# A nanobody against the strands of the ATP synthase epsilon chain

The site posed a problem of mixed chemistry: on the ATP synthase epsilon chain from Enterobacter sp., a surface made mostly of strands set aliphatic side chains among hydroxyls and carboxylates. Covering nonpolar groups is generally favorable, but taking water away from their polar neighbors has a cost. All structures and outcomes here were computed, and none was measured in an experiment.

Target sequence: MAMTYHLDVVSAEQQMFSGLVEKIQVTGSEGELGIFPGHAPLLTAIKPGMIRIVKQFGHEEFIYLSGGILEVQPGSVTVLADTAIRGQDLDEARALEAKRKAEEHIKSSHGDVDYAQASAELAKAIAKLRVIELTKKAM

Starting nanobody: QLQLVESGGGLVQAGGSMRLSCAASGFIGNALMGWHRQAPGKQRELVAKIMGDYKYYDDSVKGRFTISRDNTKNTVYLQMNSLKVEDTAVYYCAAKILEGGEIYEYWGQGTQVTVSS

At the start, the binder's CDR2 lay against target Asp8, Val10, Glu71, Ser76, Thr78 and Leu80, while CDR3 reached target Leu43 to Ala45, Gly68, Ile69 and Glu71. Every mutation was in the binder. Each mutant was made from, and compared with, the best design so far, called the template.

## The CDR2 and CDR3 contacts

The first mutant combined tyrosine 56 to asparagine, lysine 96 to valine and leucine 98 to serine, and it scored below the starting template. Binder Tyr56 had rested on target Ser76, Lys96 had met target Leu43 and Glu71, and Leu98 had covered target Gly68 and Ile69. The mutant could not be placed reliably, so the cause remained open.

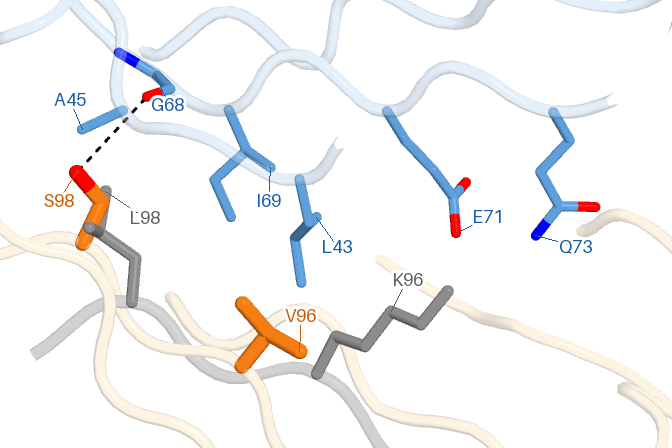
Leucine 98 to serine and lysine 96 to valine near target Leu43, Gly68, Ile69 and Glu71, with old side chains gray, new ones orange and target residues blue. The close-ups each come from a single predicted structure, whose polar contacts are dashed; only those that persist from model to model count as bonds in the text.

Changing aspartate 53 to threonine left computed binding about level. The aspartate had made no lasting contact, and the threonine only grazed target Ala12. Binder Lys49 added packing against target Glu71, to no evident benefit, and the template stayed.

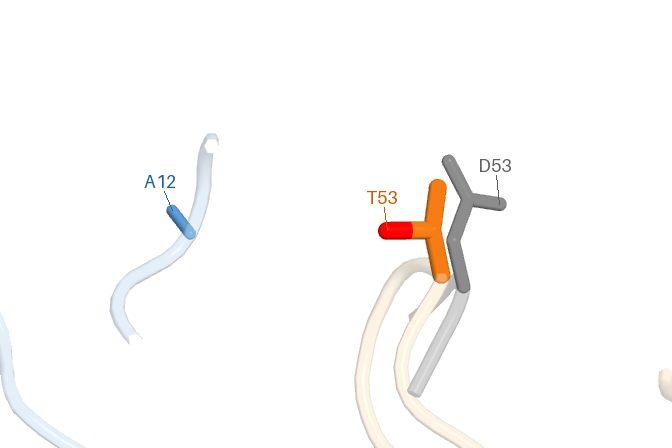
Aspartate 53 to threonine beside target Ala12.

With methionine 51 to phenylalanine, leucine 98 to serine and glycine 100 to aspartate, computed binding went up slightly. Binder Phe51 kept the methionine's contact with target Leu80 and extended to target Ser11 and Ala12. Ser98 stayed against target Ile69 and hydrogen-bonded to the backbone of target Gly68, while Asp100 found no steady partner. Elsewhere, binder Asp53 gained a backbone-to-backbone hydrogen bond with target Ala12, and binder Ile103 reached target Ile69. The ring's broader coverage may have helped, though no mutation was isolated. All three entered the template.

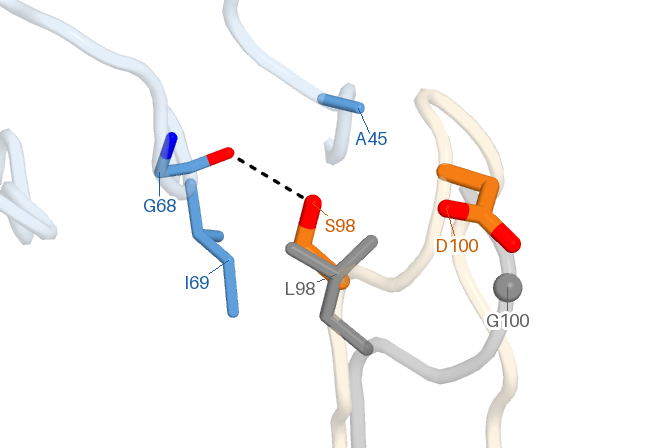
Leucine 98 to serine and glycine 100 to aspartate, with target Ala45, Gly68 and Ile69.

A mutant carrying tyrosine 54 to valine, tyrosine 56 to asparagine and glycine 101 to valine scored far below the new template. Binder Tyr54 had lain across target Val10 and Leu80 and hydrogen-bonded to target Asp8 and Thr78. Tyr56 had covered target Ser76, and Gly101 had skimmed target Ser29 and Ala45. Removing both rings plausibly cost much of the CDR2 surface, but no dependable pose emerged to confirm it.

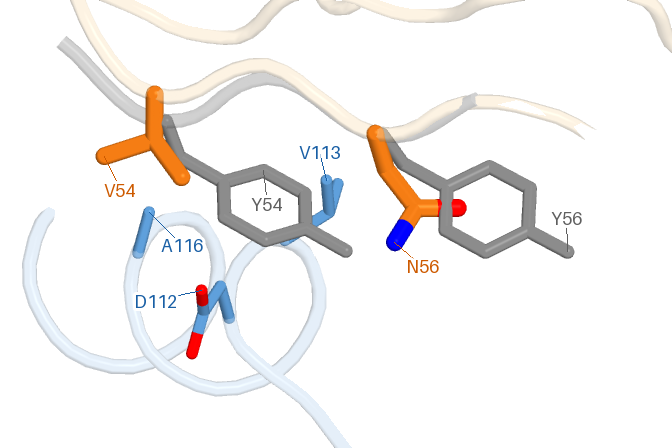
Tyrosine 54 to valine and tyrosine 56 to asparagine, with the old binder overlaid on the new pose near target Asp112, Val113 and Ala116.

Phenylalanine 51 to tryptophan, glutamate 102 to tryptophan and isoleucine 103 to phenylalanine together sent computed binding sharply down. In the template, Phe51 had fitted against target Ser11, Ala12 and Leu80, and Ile103 against target Leu43 to Ala45 and Ile69, while Glu102 hardly reached target Ala45. The larger rings may not have fitted, although the mutant's placement was too uncertain to tell.

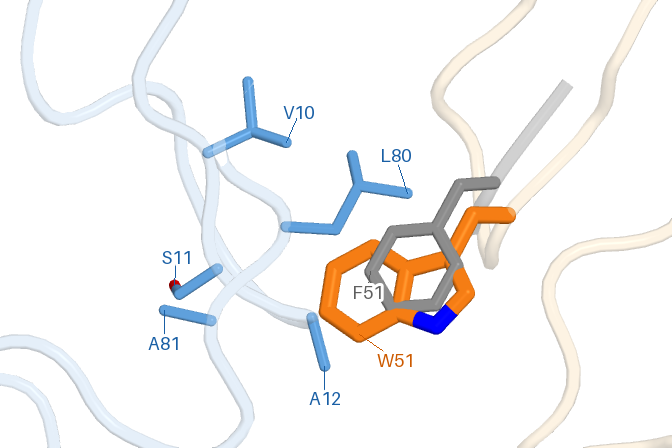
Phenylalanine 51 to tryptophan among target Val10, Ser11, Ala12, Leu80 and Ala81.

Next came lysine 49 to tyrosine, tyrosine 54 to histidine and lysine 96 to methionine, which scored far below the template. Both binder lysines had formed salt bridges with target Glu71, so this mutant removed that carboxylate's positive partners while also altering the ring over target Val10 and Leu80. It gave no trustworthy pose, and the effects could not be separated.

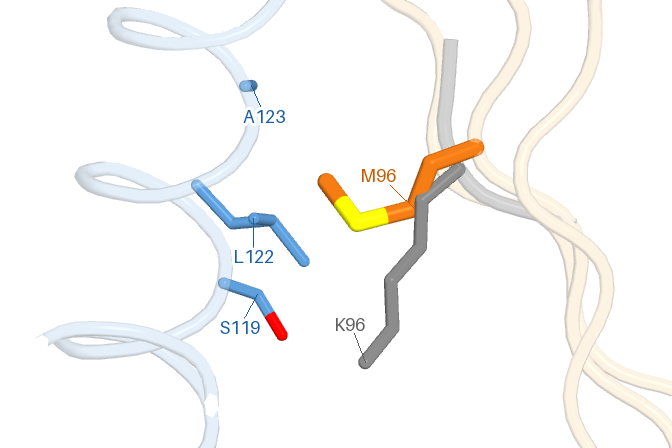
Lysine 96 to methionine, with the old binder overlaid on the new pose near target Ser119, Leu122 and Ala123.

## CDR3 near target Leu43, and the surrounding loops

Alanine 31 to tyrosine, aspartate 53 to threonine and lysine 96 to isoleucine were made together, and computed binding went up. Binder Ile96 kept the contact with target Leu43 but gave up the salt bridge to target Glu71, which still had binder Lys49. Tyr31 made no steady contact, Thr53 preserved the backbone bond to target Ala12, and binder Tyr54 lost its hydrogen bond to target Thr78. A nonpolar neighbor may have suited the target leucine, but the gain belonged to the set, which was carried forward whole.

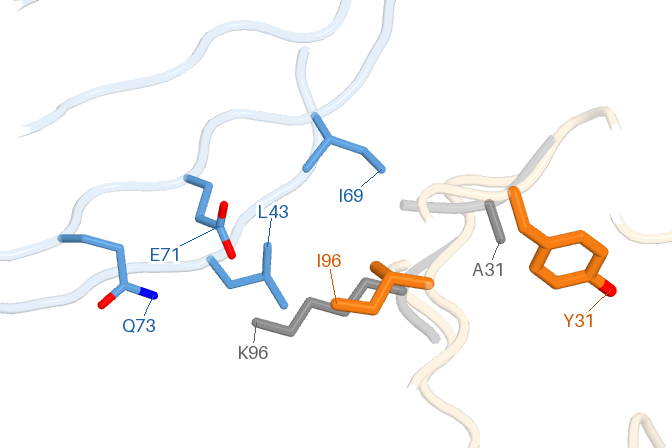
Lysine 96 to isoleucine and alanine 31 to tyrosine, with target Leu43, Ile69, Glu71 and Gln73.

On its own, glutamate 99 to arginine scored slightly above the template. Neither side chain held a steady contact with the target, so the contacts did not explain the effect of this charge reversal. Arg99 joined the template.

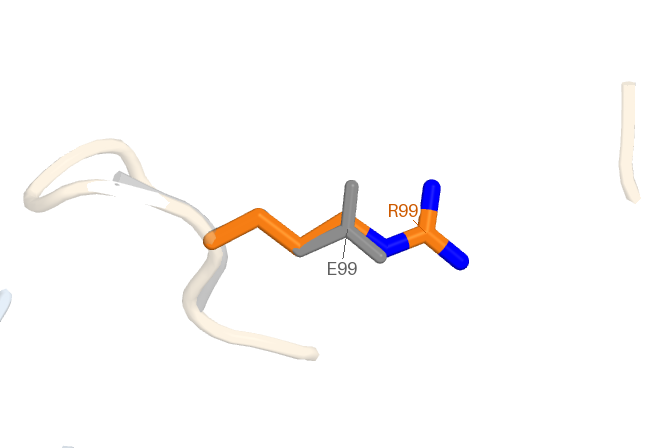
Glutamate 99 to arginine, with no target residue near enough to draw.

For lysine 55 to threonine, tyrosine 56 to asparagine and isoleucine 96 to leucine, computed binding went down. Binder position 55 stayed off the target and Leu96 still met target Leu43, but Asn56 lost the tyrosine's contact with target Ser76. Binder Lys49 also let go of target Thr78, and Thr53 lost its bond to target Ala12. These losses apparently outweighed wider packing by binder Phe51 and a restored hydrogen bond from binder Tyr54 to target Thr78.

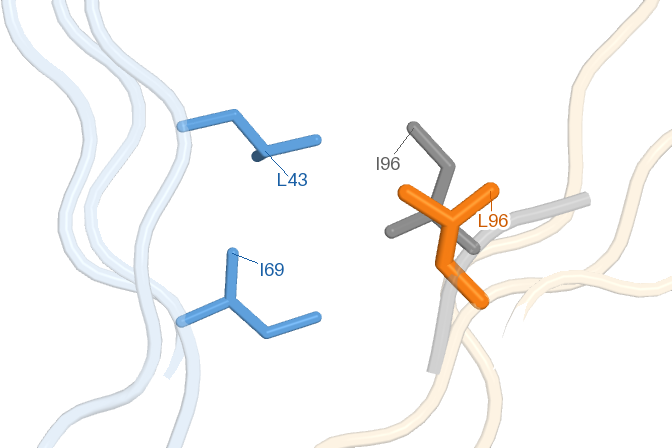
Isoleucine 96 to leucine beside target Leu43 and Ile69.

## Around target Ala12 and Ser76

The mutant with threonine 53 to valine, lysine 55 to isoleucine and isoleucine 97 to proline scored below the template. Binder Val53 leaned on target Gln14 and Gln15 without the backbone bond to target Ala12. Ile55 made no lasting contact, and Pro97, like the isoleucine, only brushed target Ile69. Some nonpolar contacts appeared elsewhere, but binder Lys49 left target Thr78 and Phe51 left target Ser11, suggesting that CDR2 sat less well.

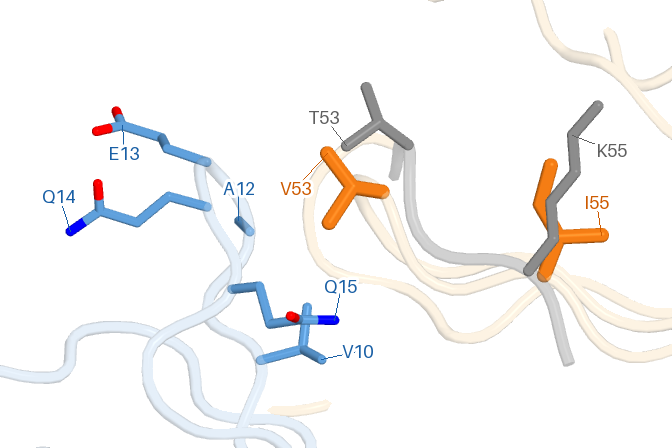
Threonine 53 to valine and lysine 55 to isoleucine, with target Val10 and Ala12 through Gln15.

Combining threonine 53 to isoleucine, tyrosine 56 to asparagine and isoleucine 97 to leucine brought computed binding down. Binder Ile53 retained the bond to target Ala12 and added packing on target Glu13 and Gln14, whereas Asn56 and Leu97 had no steady partners. Binder Tyr54 switched its hydrogen bond from target Asp8 to Thr78, which binder Lys49 released. Extra contact with the target loop seemingly did not repay what was lost along the strands.

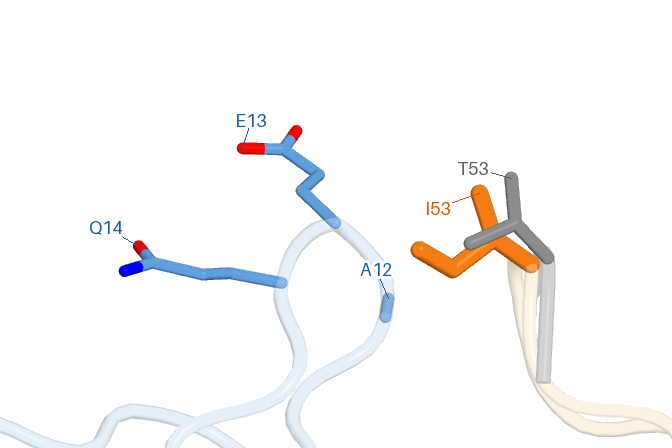
Threonine 53 to isoleucine beside target Ala12, Glu13 and Gln14.

Tyrosine 56 to asparagine, isoleucine 96 to leucine and serine 98 to asparagine gave a mutant that scored below the template. Binder Asn98 exchanged the serine's contact with target Ile69 for hydrogen bonds to the target backbone at Ile46 and Gly68, and Leu96 remained on target Leu43. However, Asn56 left target Ser76, Thr53 lost its bond to target Ala12, and Ile103 came off target Leu43. Every mutant containing binder Asn56 had fallen short, which hinted that the tyrosine mattered, although that mutation was never made alone.

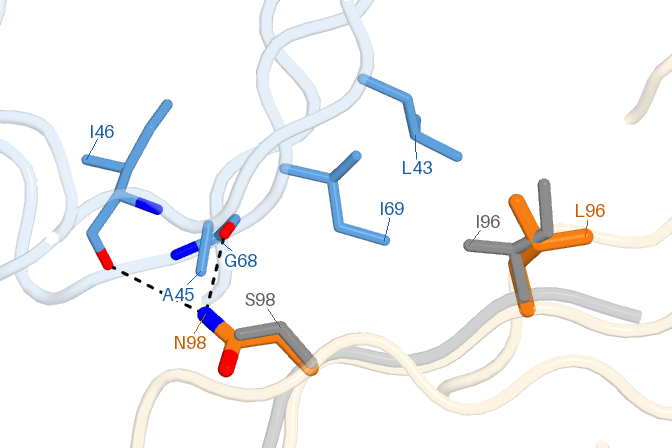
Serine 98 to asparagine and isoleucine 96 to leucine, with target Leu43, Ala45, Ile46, Gly68 and Ile69.

## CDR2 over target Asp8, Glu71 and Leu80

The single mutation tyrosine 54 to phenylalanine lowered computed binding. The binder's ring still lay on target Asp8, Val10 and Thr78, but it lost the hydrogen bond to target Asp8 and the contact with target Leu80. The bond from binder Thr53 to target Ala12 went too. Since only a hydroxyl had been removed, that group probably both satisfied the carboxylate and helped position the loop.

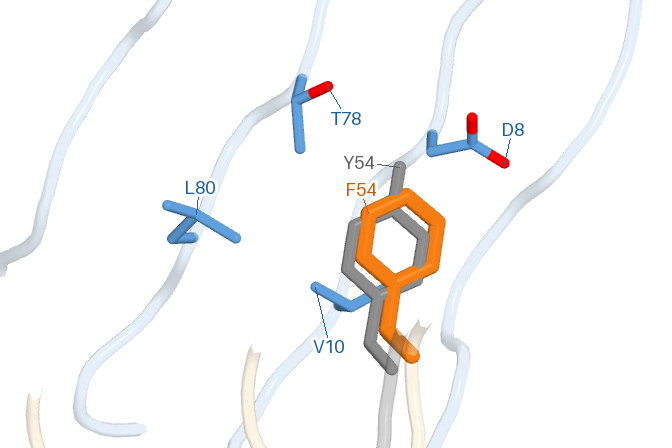
Tyrosine 54 to phenylalanine over target Asp8, Val10, Thr78 and Leu80.

After glycine 52 to leucine, threonine 53 to methionine and isoleucine 96 to leucine, computed binding went down steeply. Binder Gly52 had sat just within reach of target Ala12, next to the backbone bond made by Thr53, and Ile96 had touched target Leu43. A bulky replacement for glycine might have crowded or reshaped the loop, but without a credible pose this remained a guess.

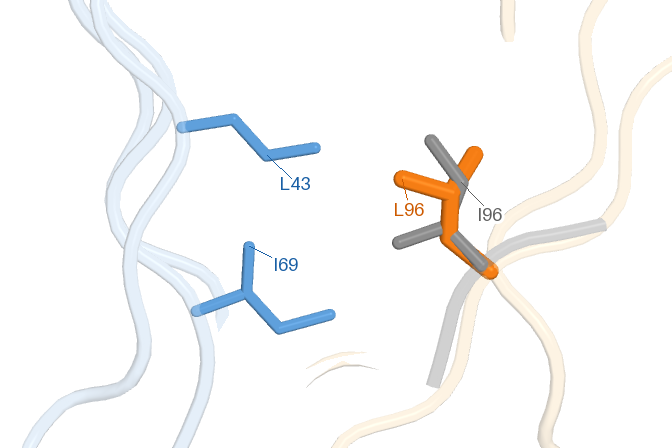
Isoleucine 96 to leucine, with target Leu43 and Ile69.

A mutant joining phenylalanine 51 to isoleucine, isoleucine 96 to lysine and tyrosine 104 to aspartate scored far below the template, and its position on the target was unresolved. It removed the ring on target Ser11, Ala12 and Leu80 and returned a charge to the position beside target Leu43. Earlier templates had tolerated Lys96, so that reversion seemed an incomplete explanation. Binder Tyr104 had no steady target contact, though it may have supported CDR3.

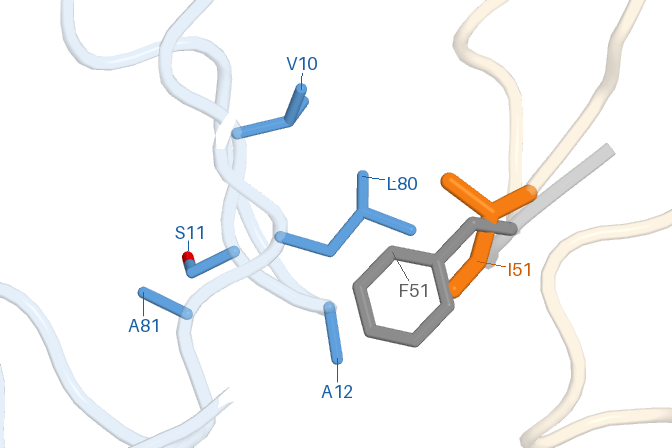
Phenylalanine 51 to isoleucine among target Val10, Ser11, Ala12, Leu80 and Ala81.

Lysine 49 to asparagine, made alone, took computed binding down. The binder's lysine had paired with target Glu71 while packing against and hydrogen-bonding to target Thr78. The shorter, neutral asparagine managed only a hydrogen bond to target Glu71, and CDR2 also lost contacts with target Ala12 and Ser76. Both charge and reach appeared to matter in this pose.

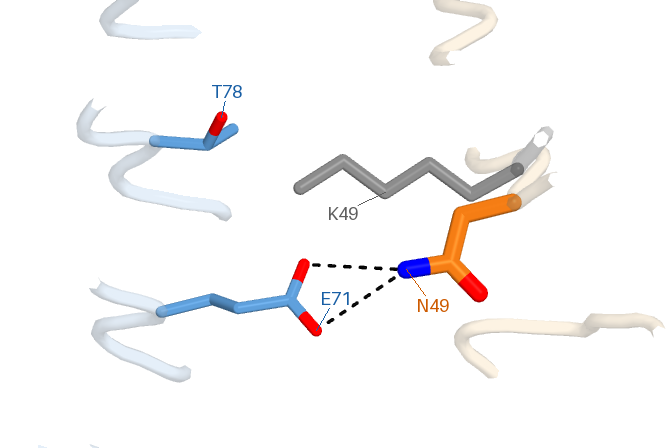
Lysine 49 to asparagine beside target Glu71 and Thr78.

When lysine 49 to asparagine came with tyrosine 54 to methionine and isoleucine 97 to leucine, the mutant scored about level with the template, which was retained. The nanobody sat differently: Asn49 now hydrogen-bonded to the backbone of target Leu43, Met54 lay against target Leu43, Glu71 and Leu80, and Leu97 had no steady contact. The tie probably reflected an alternative arrangement, so it said little about tolerance in the original one.

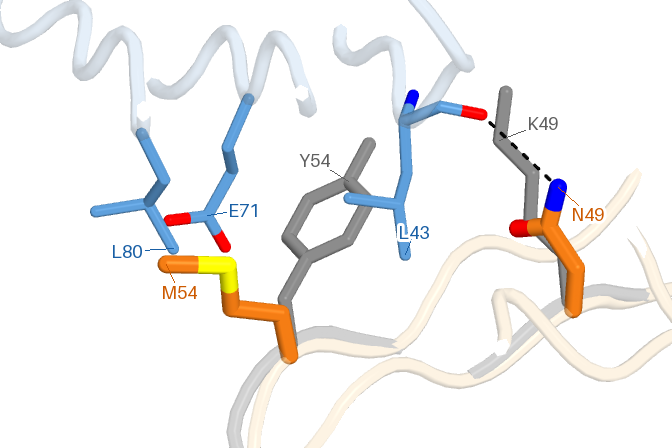
Tyrosine 54 to methionine and lysine 49 to asparagine, with the old binder overlaid on the new pose near target Leu43, Glu71 and Leu80.

Mutating tyrosine 54 to lysine drove computed binding far down. Binder Lys54 formed a salt bridge with target Asp8, hydrogen-bonded to target Gln15 and still touched target Val10, but no longer covered target Thr78 or Leu80. Binder Lys49 lost target Thr78, and the backbone bond to target Ala12 disappeared. The new charge pair was apparently a poor substitute for the ring's packing.

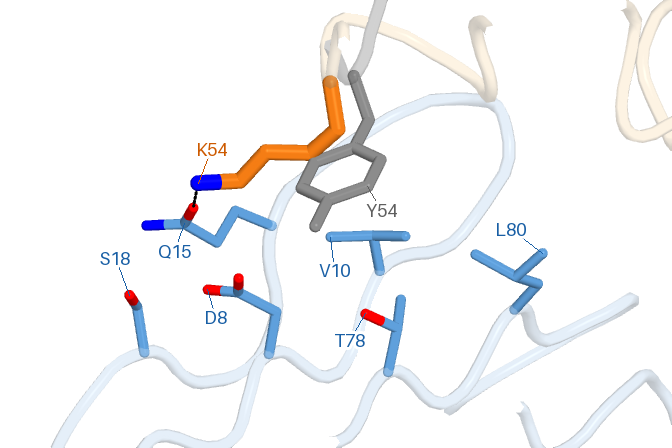
Tyrosine 54 to lysine among target Asp8, Val10, Gln15, Thr78 and Leu80.

## The whole interface

The best design was the template completed by glutamate 99 to arginine, which also carried Tyr31, Phe51, Thr53, Ile96, Ser98 and Asp100. It scored far above the starting nanobody, and its interface was predicted with moderate confidence.

Final nanobody: QLQLVESGGGLVQAGGSMRLSCAASGFIGNYLMGWHRQAPGKQRELVAKIFGTYKYYDDSVKGRFTISRDNTKNTVYLQMNSLKVEDTAVYYCAAIISRDGEIYEYWGQGTQVTVSS

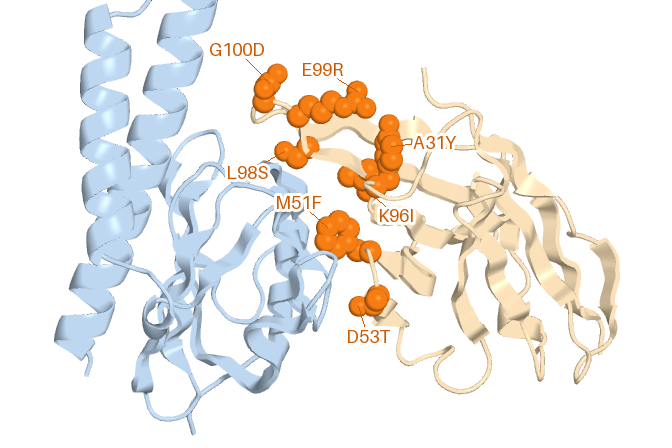
The final complex, with the target pale blue, the binder pale orange and side chains that differ from the start shown as orange spheres.

In this pose, the predictions favored a CDR2 that combined aromatic coverage with well-placed polar groups. Single mutations gave the clearest evidence: binder position 54 preferred tyrosine, with its ring over target Val10, Thr78 and Leu80 and its hydroxyl at target Asp8, and position 49 preferred a long, positive side chain reaching target Glu71 and Thr78. Combined mutations gave weaker support to binder Phe51 against target Ser11, Ala12 and Leu80, Tyr56 on target Ser76, and a backbone at position 53 able to bond with target Ala12.

In CDR3, the favored design placed branched nonpolar Ile96 and Ile103 against target Leu43 and a small Ser98 beside target Ile69. Binder Leu32, Leu46 and Glu105 also touched the target but were never varied. The predictions generally went against replacing the CDR2 tyrosines, against combinations that put bulkier residues at binder positions 51, 52 or 103, and against new contacts gained at the expense of the existing hold on the target's strands.